Nanobody variants against a Planctomycetota lipocalin-like domain-containing protein

Target sequence: MAKTKSKPPSPFAGRWRITSMSAWDQDFVDEEEEGYFEFDGEGSGEFHFGYVHGSMDCRPGTREGKPALECTWDGNDEMDPAQGRGWAVASGDELHGMIVFHSGDESEFRATRKGR

Starting nanobody sequence: DVQLVESGGGLVQPGGSLRLSCAASGFTVSSLGMGWFRQAPGKEREFIGAIGRGSDRTYYAISERGRFTISRDNSKNTLYLQMNSLRPEDTAVYYCAAQERPGPLIRRESSADYWGQGTLVTVSS

The two are predicted to dock like this:
């Protein structure tokens, strides 16, 4: 029987706990629940910080010689529709990047891989 | 034309209370994120707290320790800041701000799109 080859795991796959954002302090980031980014490793993701929820469409890329994701997102800020873009760079168990609201605020973020 | 007009400032003794008002025009107070800032002489403008658009959710700078309460009255189109247990270090010009641009609730002055002229609060015996 022929075996199906599996893809190598994406360095982004899994859940990432947000540990800081440049625009908002951690008590806001975690006000509703622990802030996070989560990626399926197949070009989809989601995030939650404060009252912001987003679904992400991510394309692979490279930044500073490291694997990166270049993303757009669509979601809500509380009850208001919201959308924008962002990017993420993974280095081992550390993730950093940026989230941008369309025509609005932006923030850098740092996150660590959620324990296994 | 969005306008914000603060009122209610004045001289108050330490331990006293004061309620500031921010009358809004050109928008409904529940339709934009709104907040309060203050600027003491020689200092940068600092965030006090905010209230979300379309909700009663409030957020306060940690340094306030529950002394300040933000509320709004939609029938008067007015935002309030109730300040209790006032101290000399609360002396500042107090500003109302509104956020029209997309983004999480105001927590820094760069998120505000509109500002009032400010109202002076002096806490002194």
């Amino acid at each position: 029987m022929a075996k199906t080859k599996s893809k190598p795991p994406s360095p982004f796959a899994g859940r990432w706990r947000i540990t800081s954002m440049s625009a908002w302090d951690q008590d806001f980031v975690d006000e509703e629940e622990e802030g996070y980014f989560e990626f399926d490793g197949e070009g989809s993701g989601e995030f939650h910080f404060g009252y912001v929820h987003g679904s992400m469409d991510c394309r692979p890329g490279t930044r500073e010689g490291k694997p990166a994701l270049e993303c757009t997102w669509d979601g809500n800020d509380e009850m208001d529709p919201a959308q924008g873009r962002g990017w993420a760079v993974a280095s081992g168990d550390e993730l950093h990047g940026m989230i941008v609201f369309h025509s609005g605020d932006e923030s850098e973020f740092r996150a660590t891989r959620k324990g296994r | 034309d969005v306008q914000l007009v603060e009122s209610g400032g004045g001289l108050v003794q330490p331990g006293g209370s004061l309620r500031l008002s921010c009358a809004a025009s050109g928008f409904t107070v529940s339709s934009l994120g709104m907040g309060w800032f203050r600027q003491a002489p020689g200092k940068e403008r600092e965030f006090i707290g905010a209230i979300g658009r379309g909700s009663d959710r409030t957020y306060y700078a940690i340094s306030e320790r529950g002394r300040f309460t933000i509320s709004r009255d939609n029938s008067k189109n007015t935002l309030y800041l109730q300040m209790n247990s006032l101290r000399p270090e609360d002396t500042a010009v107090y500003y109302c701000a509104a956020q029209e641009r997309p983004g999480p609730l105001i927590r820094r002055e760069s998120s505000a799109d509109y500002w009032g002229q400010g109202t002076l609060v002096t806490v002194s015996s």

The target site combined aromatic residues (W24, F28, Y51, F101) with acidic ones (D25, D27, E78, D80, D105). In the starting binder, P104 of CDR3 rested against target W24, F28 and F101, while R53 and R57 of CDR2 paired with target D80 and E78. Numbering is sequential along each chain, and residues are the binder's unless marked as the target's. All structures and binding effects were computed, not measured.

Once G33A+T58V+L105F+R107K was adopted, the binder was predicted to bind far more tightly, and this mutant became the incumbent. R107 had lain against target W24 and F28 and formed a salt bridge with target D25, whereas K107 simply rested against that aspartate. A33, V58 and F105 made no lasting contact. Elsewhere, R57 traded its hydrogen bond to target Y51 for a salt bridge with target E32, and Y59 and I62 settled against target F28 and D27. Better seating may explain the gain, but no swap could be credited alone.

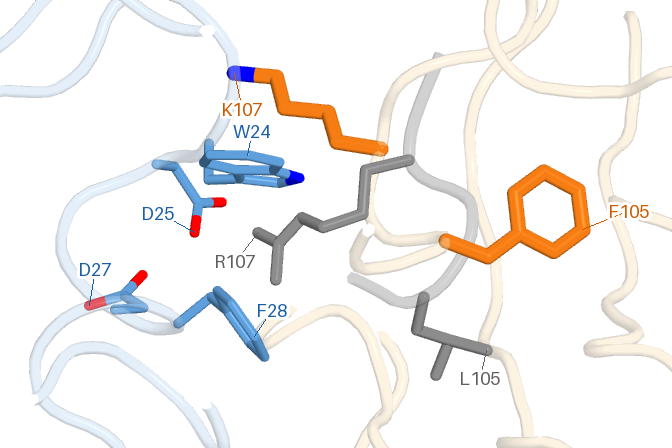
R107K and L105F near target W24, D25, D27 and F28, with old side chains gray, new ones orange and target residues blue. These views use one predicted model apiece and draw its polar contacts as dashes; the text counts only contacts that most of the models share.

For this binder, R53Y+G54A was predicted to hinder binding severely. R53 had formed a salt bridge with target D80, which neutral tyrosine cannot do, and G54 had grazed target M79. The mutant could not be placed reliably, leaving the cause uncertain.

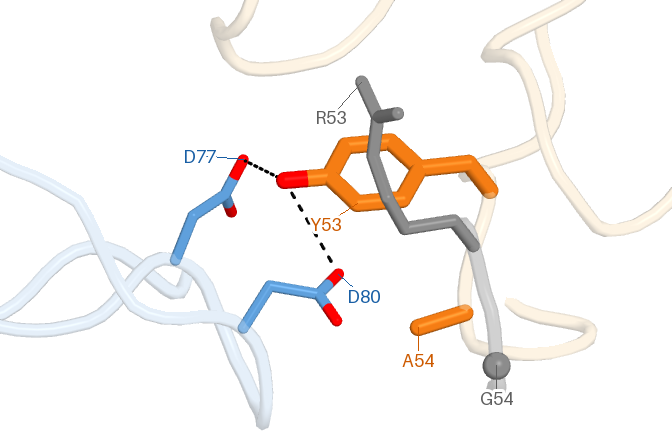
R53Y and G54A near target D77 and D80.

G103N+S111D was computed to be highly unfavorable for binding, and no dependable pose emerged. G103 had brushed target D77 and F101, and S111 had hydrogen-bonded to target D105. Asparagine may have crowded the loop, while the new aspartate may have repelled target D105.

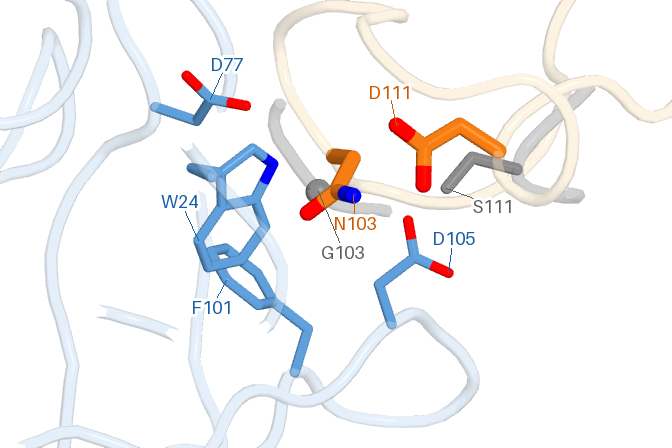
G103N and S111D laid onto the earlier pose, near target W24, D77, F101 and D105.

The Y59V+G103W mutant probably bound far less strongly, according to the prediction. Valine removed the ring and hydroxyl with which Y59 had engaged target F28 and E31, and tryptophan added bulk where G103 had no side chain. Without a trustworthy pose, neither could be singled out.

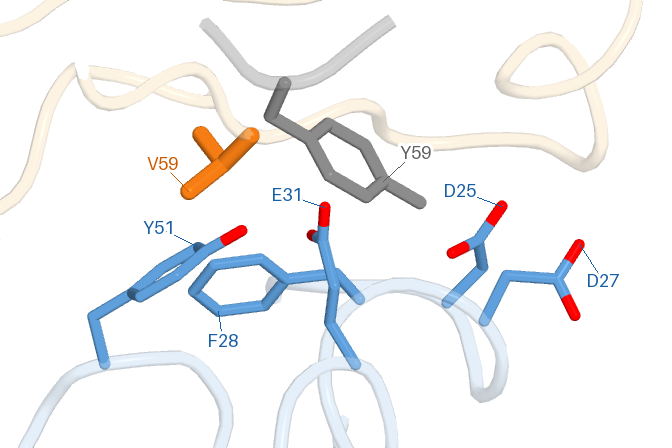
Y59V near target D25, D27, F28, E31 and Y51.

With R53N+P104N in place, the modelled binder greatly underperformed the incumbent and found no clear position. P104 had nestled among target W24, F28, V52, D77 and F101, a largely hydrophobic patch that presumably suited proline better than polar asparagine. R53N also removed the charge facing target D80.

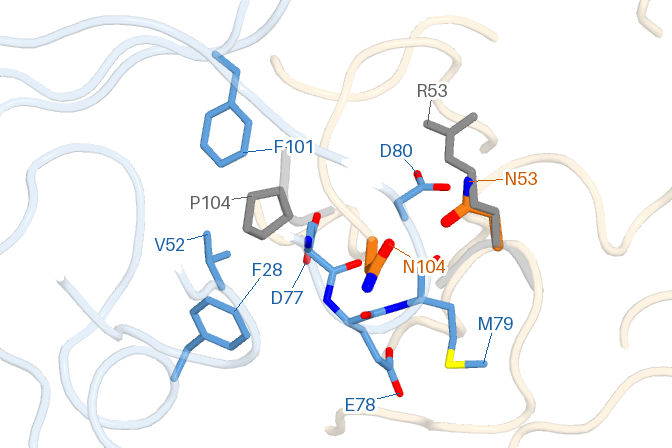
P104N and R53N laid onto the earlier pose, near target F28, V52, D77, D80 and F101.

Once I106G+A112V was adopted, predicted binding became far tighter, making this mutant the incumbent. I106 had leaned on target F28, whereas G106 only skimmed target A23, W24 and D105. Position 112 had no persistent contact before or after. The backbones of F105 and K107 gained hydrogen bonds to target W24 and A23, suggesting that glycine let the loop settle closer, although the swaps were not separated. R65 gained a salt bridge with target D27, while R53 and R57 lost theirs with target D80 and E32.

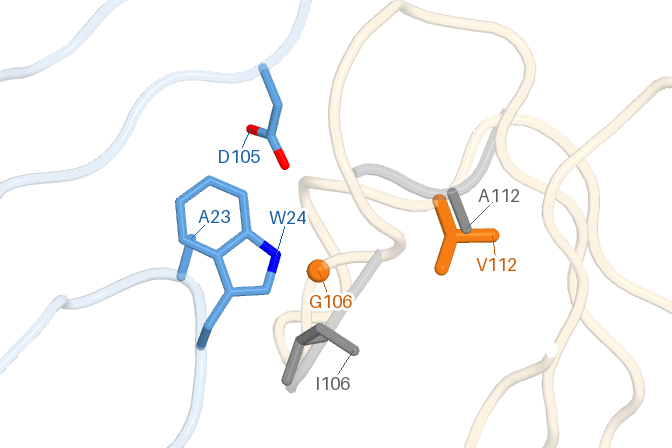
I106G and A112V near target A23, W24 and D105, with the old binder laid onto the new pose.

For this binder, P102S+G103Y+K107Q+S111A greatly hindered predicted binding. S102 lost proline's backbone hydrogen bond to target D105, and A111 lost serine's bond to the same residue. Q107 kept the backbone bond to target A23 but not the salt bridge with target D25. New packing of Y103 against target F101, G104 and D105 evidently did not compensate.

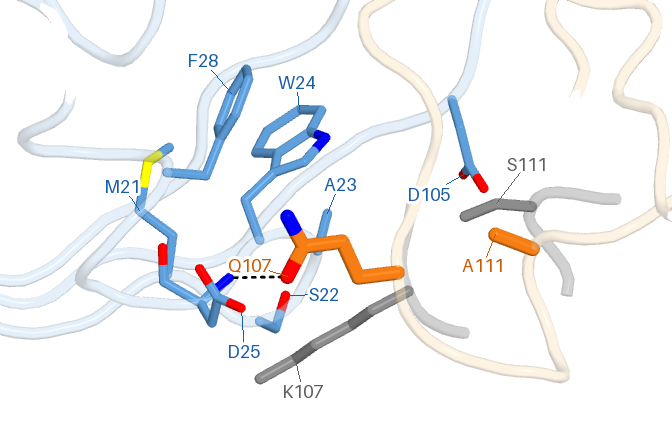
K107Q and S111A near target A23, W24, D25 and D105.

R101G+P104N+G106N+R108L was predicted to be strongly unfavorable and gave no reliable complex. It removed the P104 ring, the R101 side chain lying along target G104 and D105, and the flexibility of G106. Leucine also lacked the charged group with which R108 had paired with target D105. Any of these losses could have contributed.

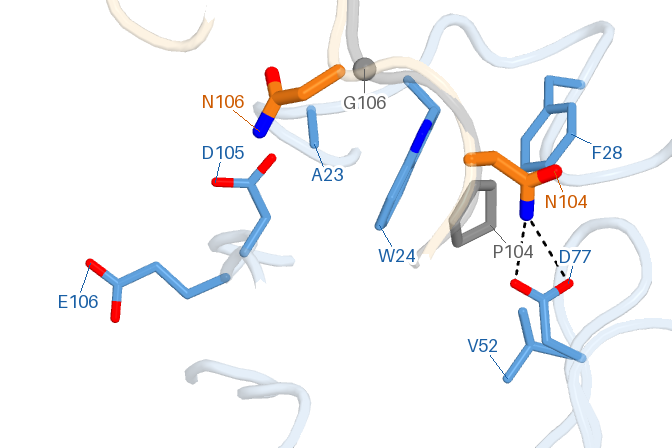
P104N and G106N near target A23, W24, F28, V52 and D77.

The G106P+K107S mutant was expected to bind much less strongly. S107 retained the backbone bond to target A23 but lacked the charge to pair with target D25. P106 made only glancing contact, and its rigidity may have disturbed R108, which lost its bonds to target S22 and D105.

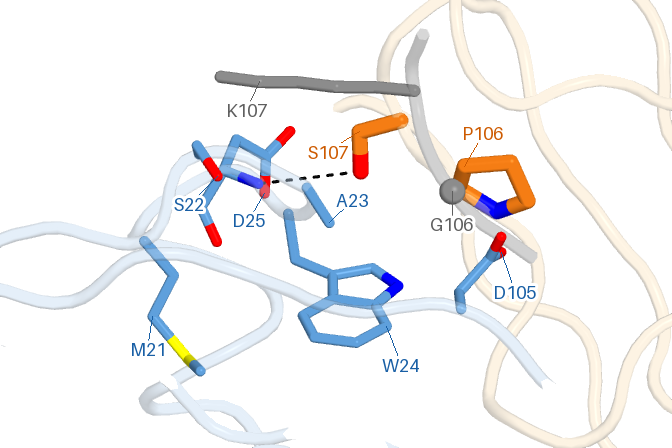
K107S and G106P near target S22, A23, W24, D25 and D105.

With G103Y+F105M in place, the binder fell far below the incumbent in predicted binding. Y103 pressed against target F101, G104 and D105, but the pose shifted, and R101 and P102 lost packing along that stretch. M105 also lacked the backbone hydrogen bond to target W24. The tyrosine may have gained its contacts at its neighbors' expense.

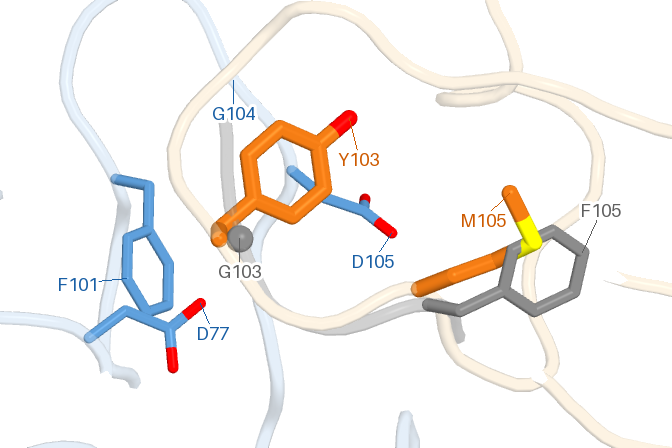
G103Y and F105M near target D77, F101, G104 and D105.

Once R101N+F105L+G106I+K107R was introduced, the binder was predicted to bind more loosely. The mutant restored the starting residues at 105 to 107 and took a different pose. L105 moved to target D77, E78 and D80, and R107 met target Y51 and E78 instead of target A23 to D25. N101 gained a hydrogen bond to target D105, but the new contacts apparently did not replace those lost, including the packing of Y59 and I62 against target F28 and D27.

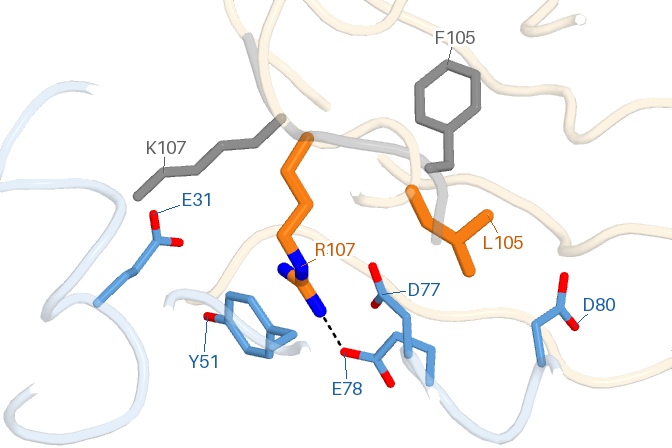
K107R and F105L near target Y51, D77, E78 and D80, with the old binder laid onto the new pose.

For this binder, P102R+G106F+K107S+R108H was computed to hinder binding sharply, with no credible pose. P102 had fitted against target F101, S103 and G104, and K107 and R108 had paired with target D25 and D105. Bulk at 102 and 106 and lost charge at 107 and 108 were plausible causes.

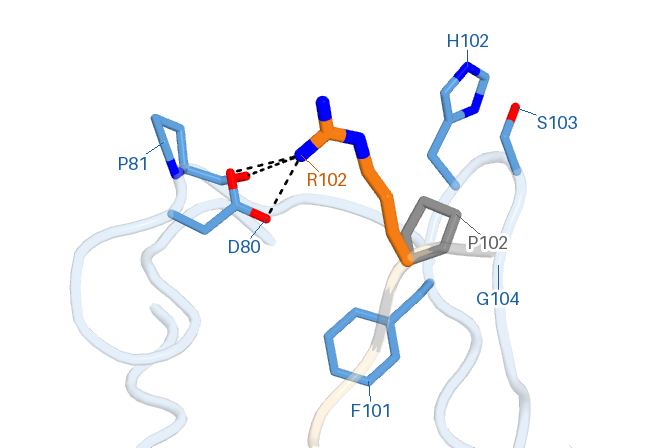
P102R near target F101, H102, S103 and G104.

R57N+R101G+P102E+R108N was very unfavorable for modelled binding. In a shifted pose, N57 contacted target M79 instead of target Y51 and E78, G101 barely reached the surface, and N108 lacked the salt bridge with target D105. E102 added hydrogen bonds to the backbone of target Q83 and S103, but removing arginines and adding a glutamate likely suited this acidic site poorly.

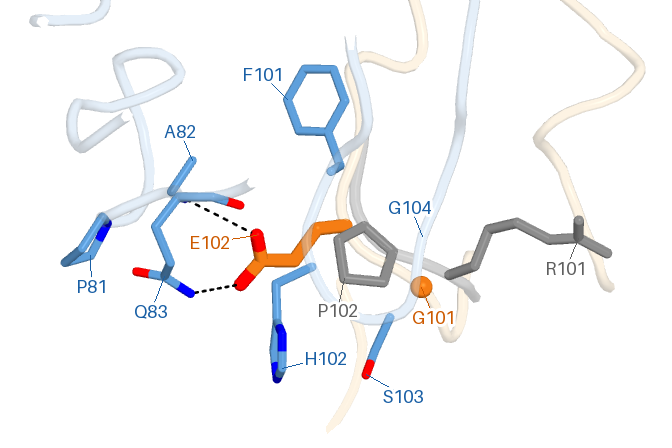
P102E and R101G near target Q83, F101, S103 and G104.

The R57V+G103K+P104I+R108T mutant probably bound far less strongly, as computed. It removed the arginines paired with target E78 and D105 and replaced the G103 and P104 pair, which may have shaped the loop for the aromatic patch. Its placement was too uncertain to reveal new contacts.

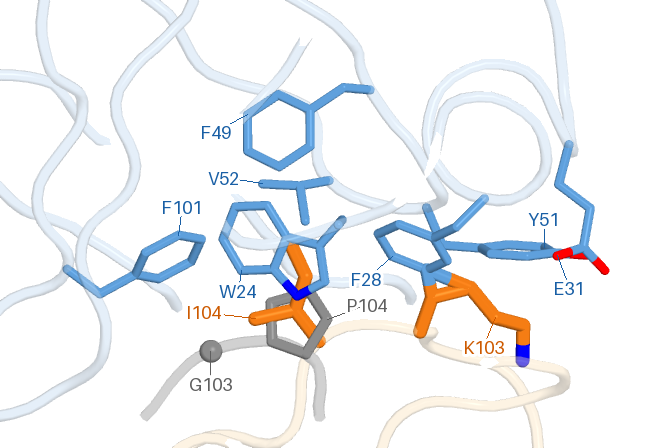
P104I and G103K near target W24, F28, Y51, V52 and F101.

With R57Q+R101K+G103Q+G106D in place, the binder was predicted to underperform the incumbent by a wide margin. Q57 could not keep the salt bridge with target E78, and D106 put a negative charge where glycine had approached target D105. K101 preserved its charge, while Q103 added bulk. No convincing pose was available to distinguish these effects.

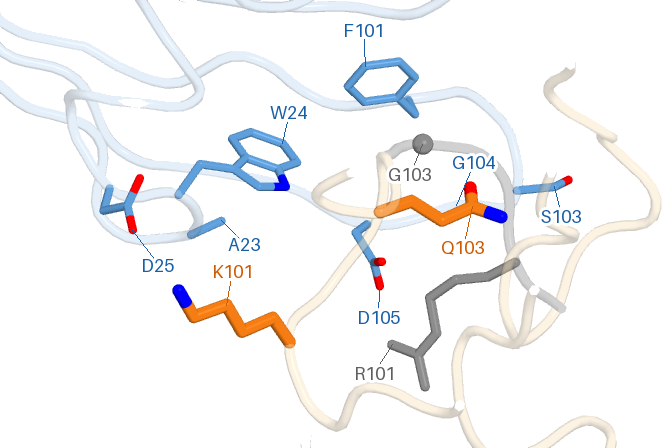
G103Q and R101K near target W24, F101, G104 and D105.

Once R57Y+Y59R+R108S+S111R was introduced, predicted binding became far looser. R59 and R111 took over the salt bridges to target E78 and D105 from R57 and R108, while Y57 lay against target E78 and M79 and S108 disengaged. The pose shifted, costing the I62 and R65 contacts with target D27 and the P104 backbone bond to target W24. Reaching the same acids from other positions was apparently insufficient.

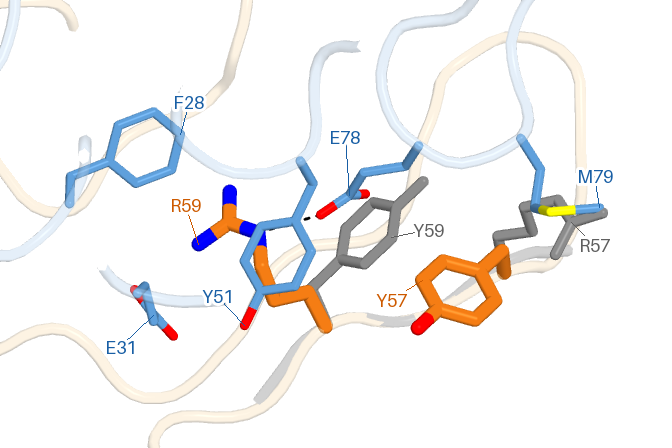
Y59R and R57Y near target F28, Y51, E78 and M79, with the old binder laid onto the new pose.

The best design overall carried G33A+T58V+L105F+I106G+R107K+A112V. It had a confidently modelled interface and was predicted to bind far better than the start.

Final sequence: DVQLVESGGGLVQPGGSLRLSCAASGFTVSSLAMGWFRQAPGKEREFIGAIGRGSDRVYYAISERGRFTISRDNSKNTLYLQMNSLRPEDTAVYYCAAQERPGPFGKRESSVDYWGQGTLVTVSS

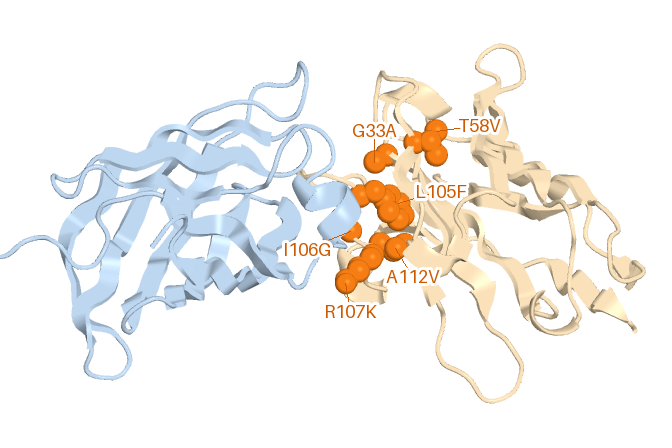
The final complex, with the target pale blue, the binder pale orange and side chains differing from the start as orange spheres.

The predictions favored a CDR3 that fitted closely against the target's aromatic patch. P102 lay against target F101, P104 sat among target W24, F28, V52 and F101, and the backbone at 102, 104, 105 and 107 hydrogen-bonded to the target. Glycine at 103 and 106 appeared to permit this fit. Around that core, the favored design set positive side chains against acids: R57 with target E78, R65 with target D27, K107 with target D25 and R108 with target D105. R101 and the small, polar S111 also engaged target D105, while aromatic Y59 and aliphatic I62 covered target F28 and D27.

The predictions argued against enlarging either glycine, replacing either proline, or removing or relocating the charges at 57, 107 and 108. The R53 salt bridge, by contrast, was absent from the best design. Because every mutant combined several swaps, these preferences remained inferences about individual positions.